The binder covered a mixed surface of helix, strand and loop on a GNAT family acetyltransferase from Pseudomonadota, where nonpolar side chains lay among charged groups and exposed backbone. All structures and binding effects here were computed, not measured, and could be mistaken.

Target sequence: MAIEIRAADEEDAGGISEVIVAALRTTNAKDYSQAVIEQVETSFSPSAVAVLIGKRMVFVALEGNTVIGTASLDGQVVRTVFVRPQSHGQGIGSLLMNTVEQTARRLGIETLSVPSSVTAELFYKRLGYSAVRETFHGEERTIVMERYLMSSDLA

Starting binder: QVRRFFARLREYRQLIRENEGNPNMRRQIARYGLRWALKAFGVDPGRADRILAAKNAREFRAAAEAVLKSRLSPRERRRALRYLVYFYRIYRQ

The two are predicted to dock like this:
């Protein structure tokens, strides 16, 4: 079945929420406390995701009618990059990031920033991002990574 | 520099057209275009947000024209304002 990437609409909120929750419970549980996981799950309920779709540029990866991944752009910050655990190893995260980056270039964004987990750092590094600082959100260590986009093609 | 500014405005218009079936994406693209254009003229995010919050297109146009006048000719300002008022209307839909 072919993978489609498109902009999200409000009807995708439930599917996006399911992907985020599944990824947090399965992939990231080793790296975060239970309290952090519960707070993030509240932050990404279907209703919370619907609000974010209205405030950010949100993209979905679909297999058939099923949401299997998401990524979003909030100003110049990439946020909420998750792939369904069962769909790992198919390059879906890279496809989503390619779409976000091409969109950012067309919007005239010169630099993208992403708050990366320790686990995701290598993924972003392979896509050309470099660590520029660390921040902490509670007990969680976040690696802020940046990539310069060559805007000369459209500027 | 003016050539690149208008090339970017055309790109925003094209992006809006490509998203005809997605009202949220159209509003977001329009918002990016408005903020980008104002930033190109030195407007900080807080002031840009106030300009975008204008009650109607006439109020928006007046504020945007004041931003553009120091660096664009009258003809260039009219061209830019056609784009920016169009983006404003989509953003406020």
């Amino acid at each position: 079945m072919a993978i489609e990437i498109r902009a999200a609409d409000e009807e995708d909120a439930g599917g996006i929420s399911e992907v985020i929750v599944a990824a947090l419970r399965t992939t990231n549980a080793k790296d975060y406390s239970q309290a952090v996981i519960e707070q993030v799950e509240t932050s990404f309920s279907p209703s919370a995701v619907a609000v974010l779709i209205g405030k950010r540029m949100v993209f979905v990866a679909l297999e058939g009618n099923t949401v299997i991944g998401t990524a979003s752009l909030d100003g110049q910050v990439v946020r909420t990059v998750f792939v369904r655990p069962q769909s790992h190893g198919q390059g879906i995260g890279s496809l989503l990031m390619n779409t976000v980056e091409q969109t950012a270039r067309r919007l005239g964004i010169e630099t993208l920033s992403v708050p990366s987990s320790v686990t995701a750092e290598l993924f972003y590094k392979r896509l050309g991002y470099s660590a520029v600082r660390e921040t902490f959100h509670g007990e969680e260590r976040t690696i802020v990574m940046e990539r310069y986009l060559m805007s000369s093609d459209l500027a | 520099q003016v050539r690149r500014f208008f090339a970017r405005l055309r790109e925003y218009r094209q992006l809006i057209r490509e998203n005809e079936g997605n009202p949220n994406m159209r509003r977001q693209i329009a918002r990016y275009g408005l903020r980008w254009a104002l930033k190109a003229f030195g407007v900080d995010p807080g002031r840009a947000d106030r300009i975008l919050a204008a009650k109607n297109a006439r109020e928006f146009r007046a504020a945007a024209e004041a931003v553009l006048k120091s660096r664009l000719s009258p003809r260039e300002r009219r061209r830019a304002l056609r784009y920016l008022v169009y983006f404003y209307r989509i953003y406020r839909q």

In the starting model, binder helix 1 lay along the target's Arg105 to Gly108, while helix 2 covered the target's Met57 and its neighbours. All changes were made in the binder, each time to the running best.

## Step 1

R4K, R8K, L15T and W36F were predicted to reduce binding greatly. In helix 1, Lys8 lacked arginine's hydrogen bonds to the target backbone, Thr15 lost contact with the target's Arg106, and Glu11 lost its salt bridge to that residue. Positions 4 and 36 had contributed little contact, so the loosened hold around Arg106 was a plausible cause.

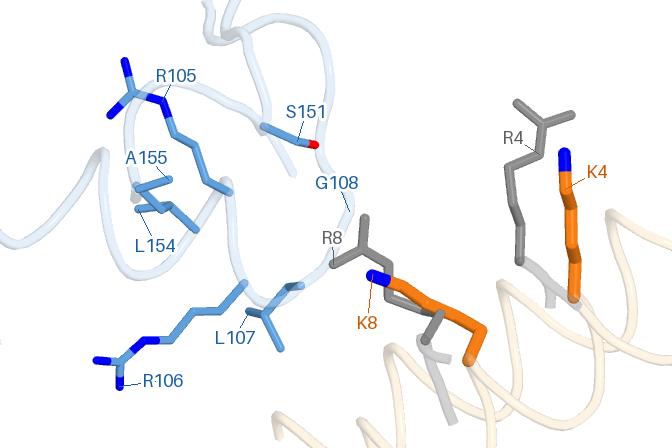
R8K and R4K with target Arg105 to Gly108 and Leu154, showing old side chains in gray, new ones in orange and target residues in blue. These views use one predicted model apiece and draw its polar contacts as dashes; the text follows the consensus of the predictions, so the two can differ.

## Step 2

R8H, L15D, E18Q and W36I likely disfavored complex formation strongly. The complex could not be modelled reliably. Binder Leu15 and Glu18 had both engaged the target's Arg106, so replacing a nonpolar side chain and neutralizing a salt-bridge partner may have contributed.

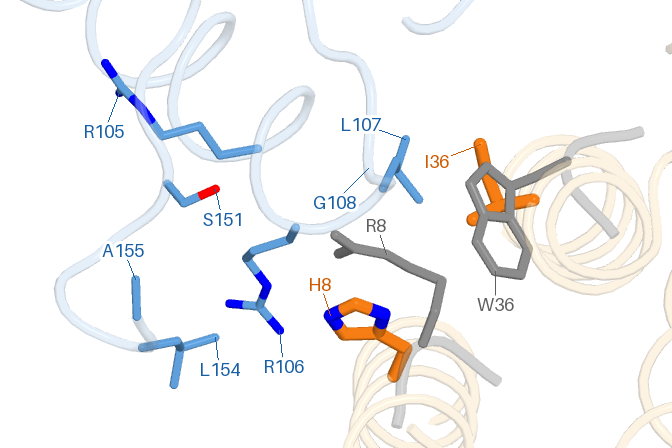
R8H and W36I with target Arg105 to Gly108.

## Step 3

Carrying Y12I and W36F, the binder was predicted to bind better than the running best, and both changes were kept. Ile12 retained nonpolar contact with the target's Leu107 without tyrosine's hydrogen bond, and binder Leu15 now reached Leu107 too. Phe36, in helix 2, made no lasting contact. The smaller side chains may have let the helices settle differently, but with hydrogen bonds also lost elsewhere, the contacts did not clearly explain the gain.

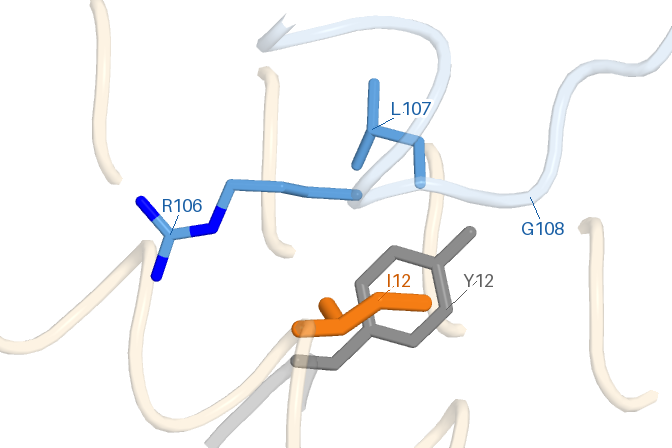
Y12I with target Arg106, Leu107 and Gly108.

## Step 4

The predicted effect of L15M, E18K, N24D and M25T was a large loss of binding. No dependable placement emerged. Lys18 put a positive charge where glutamate had paired with the target's Arg106, and Thr25 was probably too short to cover the target's Ala7, Met57 and Phe59 as methionine had.

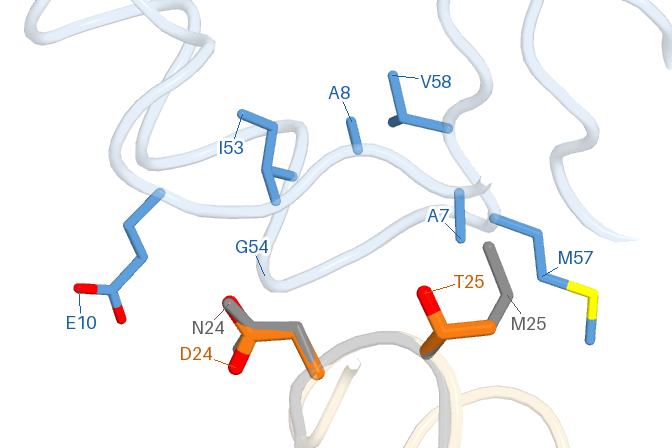
N24D and M25T, overlaid on the earlier design's pose, with target Ala7, Ile53, Gly54 and Met57.

## Step 5

R8K, N19L, Q28L and Y32I likely made complex formation much less favorable. In helix 2, Leu28 still lay against the target's Lys55 to Met57 but could not reproduce glutamine's hydrogen bond to Gly54. Ile32 exchanged the target's Ile109 for Met57, Lys8 lost its backbone bonds, and Leu19 remained peripheral. No single loss could be blamed.

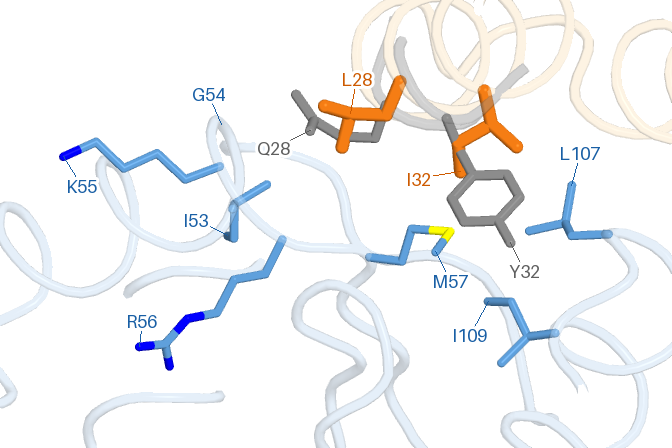
Q28L and Y32I with target Gly54 to Met57, Leu107 and Ile109.

## Step 6

With R8N, Q14D, Q28M and I29L, the binder was expected to bind like the running best, which was retained. Asn8 and Met28 gave up hydrogen bonds to the target backbone, and Asp14 stayed marginal. Binder Met28, Leu29 and Tyr32 all touched the target's Met57, which may have compensated.

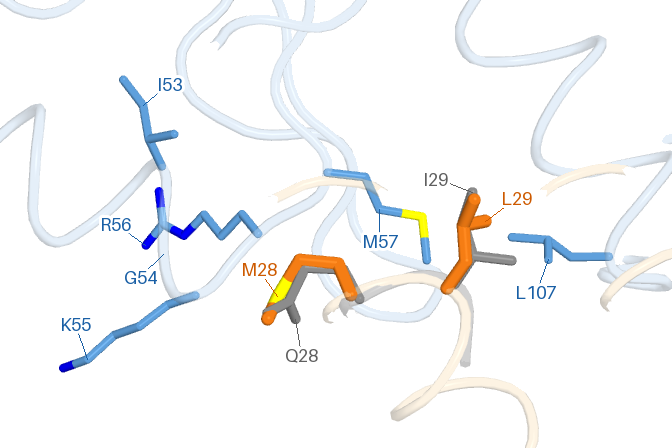
Q28M and I29L with target Ile53 to Met57.

## Step 7

Q28N, R35Y, K39R and I90T were predicted to enhance binding, and all were carried forward. Binder Gln28 had hydrogen-bonded to the target backbone at Gly54, whereas the shorter Asn28 reached it at Ile53, Gly54 and Arg56. Binder Tyr32 gained a bond to the backbone of Lys55, and Arg8 shifted its bonding to Leu107 and Gly108. The other changed residues made no stable target contact, suggesting a better fit of the short amide, although Q28N was never tested alone.

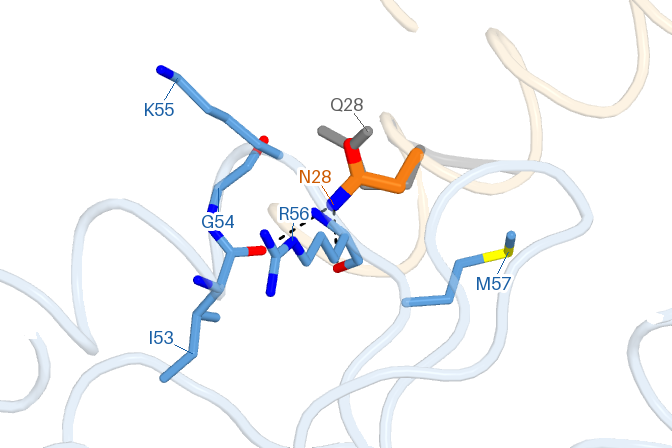
Q28N with target Ile53 to Met57.

## Step 8

R8T and N22Y likely left complex formation about the same, and were not adopted. Thr8 lost the bonds to the target's Leu107 and Gly108. In the binder's loop, Tyr22 traded a backbone bond at the target's Ala8 for contact with Arg6 and Ala7. As in step 6, binder Arg8 appeared replaceable.

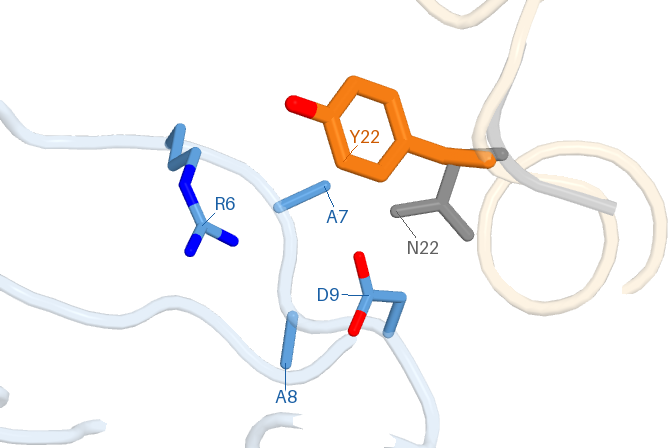
N22Y with target Arg6 to Asp9.

## Step 9

Bearing R3E and F36Y, the binder was modelled as binding about as well as the running best, which stood. Binder Phe36 had by now settled against the target's Gly75, Gln76 and Ile109. Tyrosine filled much the same site and hydrogen-bonded to the Gln76 backbone, without evident net benefit. Glu3 lay outside the interface.

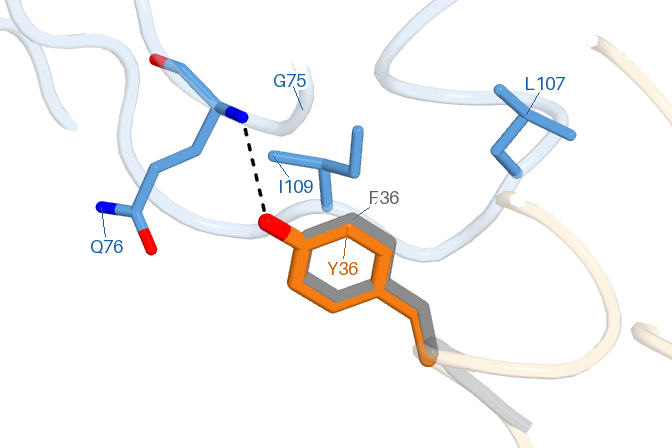
F36Y with target Gly75, Gln76 and Ile109.

## Step 10

For R8H, L15A, N19A and R31D, the prediction was sharply reduced binding. Ala15 was too small to cover the target's Arg106 and Leu107, and Asp31 lost arginine's bond to the target's Lys55 backbone. His8 lost its hydrogen bonds, and Ala19 made no persistent contact. Because position 8 had tolerated other residues, the losses at 15 and 31 seemed likelier causes.

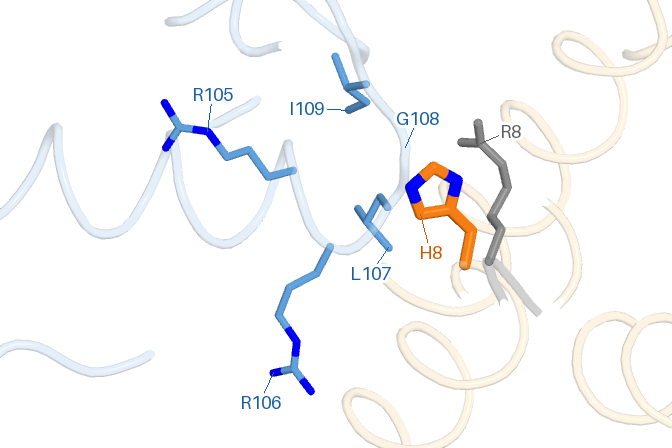
R8H with target Arg105 to Ile109.

## Step 11

L15I, N24F, M25L and N28Q likely weighed heavily against complex formation. The binder shifted, and Phe24 reached toward the target's Asp9 and Glu10. Ile15 kept its partners, but Leu25 lost the target's Val58, and Gln28 bonded only to Gly54. Bulkier or differently shaped side chains may have displaced helix 2 from the target backbone.

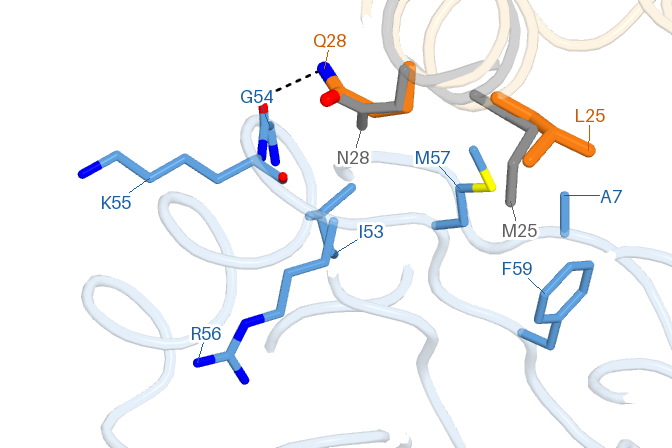
N28Q and M25L with target Ala7, Ile53 to Met57 and Phe59.

## Step 12

Carrying R4K, I29V, Y32T and A53G, the binder was predicted to bind like the running best, and the changes were set aside. Thr32 lacked tyrosine's hydrogen bonds to the target's Lys55 and Asp74 but touched Met57 and Leu107, while Val29 also met Met57. This contact may have offset the lost bonds. Binder Lys4 and Gly53 stayed clear of the target.

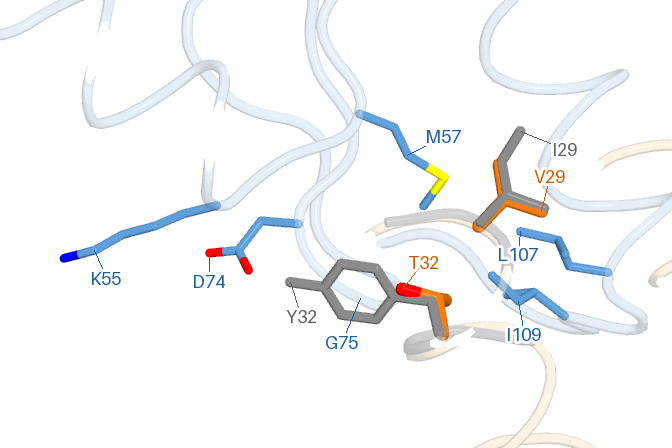
Y32T and I29V with target Lys55, Met57, Asp74 and Leu107.

## Step 13

R8Q, I12Y, N24G and N28Q were predicted to reduce binding. Gln8 and Tyr12 bonded to the target backbone at Arg106 and Leu107, respectively. However, Gly24 lost contact with the target's Ile53 and Gly54, Gln28 bonded only to Gly54, and binder Arg31 and Tyr32 released Lys55. The weakened attachment of helix 2 probably outweighed the new bonds.

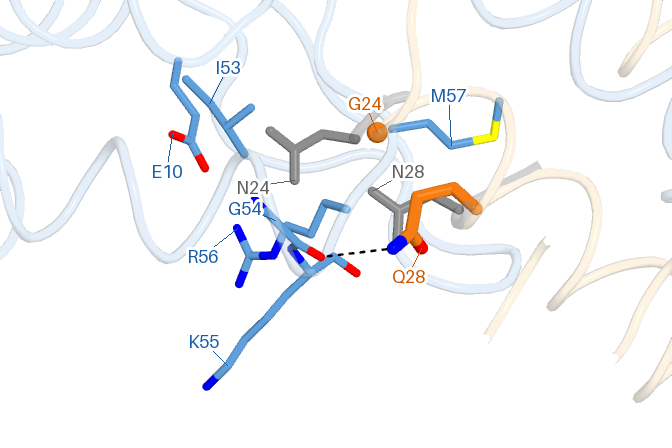
N28Q and N24G with target Ile53 to Met57.

## Step 14

R8K, E11L, Q14M and F36A likely disfavored complex formation by a wide margin. Leu11 could not form glutamate's salt bridge with the target's Arg106, and Ala36 vacated the site beside the target's Ile109. Lys8 lost its backbone bonds, and Met14 made no sustained contact. Both helices thus appeared to lose support.

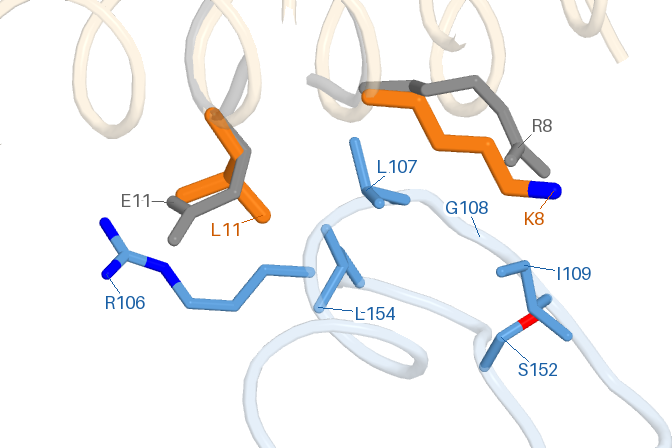
R8K and E11L with target Arg106 to Ile109 and Leu154.

## Step 15

With E11G and F36R, the binder was expected to bind worse than the running best. Gly11 removed the salt bridge to the target's Arg106, while the flexible, charged Arg36 only grazed the patch around the target's Ile109. Either change could have accounted for the decline.

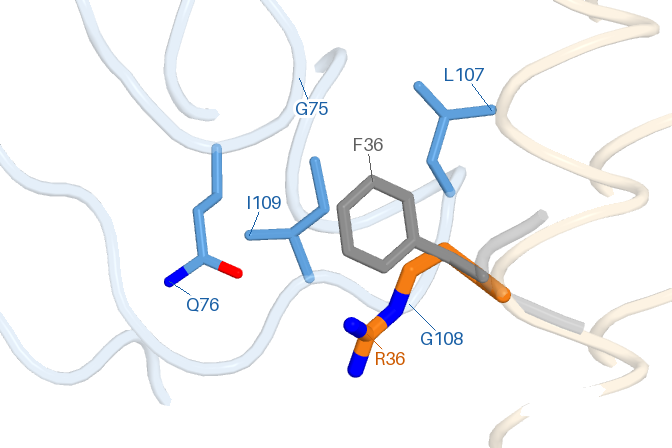
F36R with target Gly75, Gln76 and Leu107 to Ile109.

## Step 16

E11R and F36W were predicted to reduce binding severely. Arg11 replaced attraction to the target's Arg106 with probable repulsion. Trp36 still touched the target's Gln76 and Ile109 but lost Gly75, and binder Tyr32 lost its bond to Asp74. Charge reversal was a plausible cause, though the larger ring may have contributed.

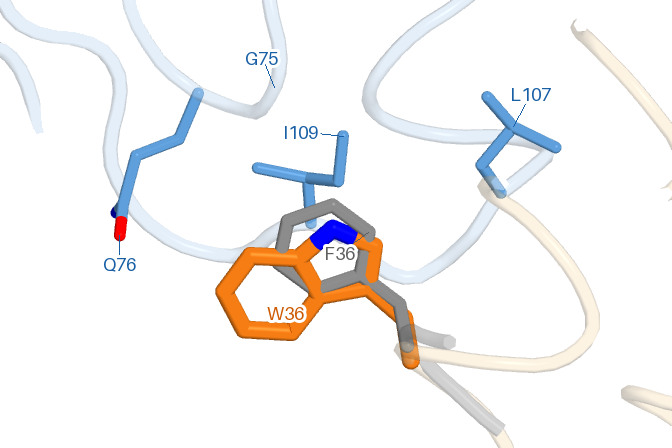
F36W with target Gly75, Gln76, Leu107 and Ile109.

## The final design

The best design came from step 7 and carried Y12I, Q28N, R35Y, W36F, K39R and I90T. Its interface was modelled with confidence, and its predicted binding far exceeded that of the start.

Final binder: QVRRFFARLREIRQLIRENEGNPNMRRNIARYGLYFALRAFGVDPGRADRILAAKNAREFRAAAEAVLKSRLSPRERRRALRYLVYFYRTYRQ

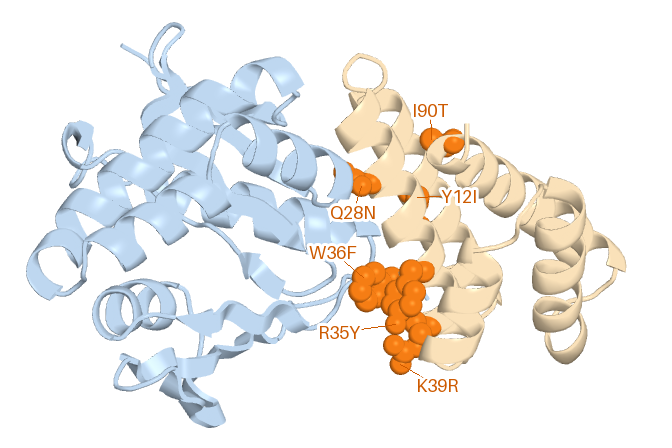
The final complex, with the target in pale blue, the binder in pale orange and side chains differing from the start as orange spheres.

Since changes always came in groups, the preferences at single positions remained inferences. In helix 1, the predictions favored acidic residues at 11 and 18 to pair with the target's Arg106, and leucine at 15 against Arg106 and Leu107. In helix 2, they favored asparagine at 24 and 28 along the target's Ile53 to Arg56, methionine at 25 over Ala7 and Met57 to Phe59, and arginine at 31 to reach the Lys55 backbone. Phenylalanine or tyrosine at 36 suited the patch formed by the target's Gly75, Gln76 and Ile109.

Binder positions 8, 22, 29 and 32 accepted some substitutions. The predictions argued against removing or reversing the negative charges facing Arg106, replacing Leu15 or Met25, lengthening Asn28 to glutamine, and placing a tiny, charged or oversized side chain at 36.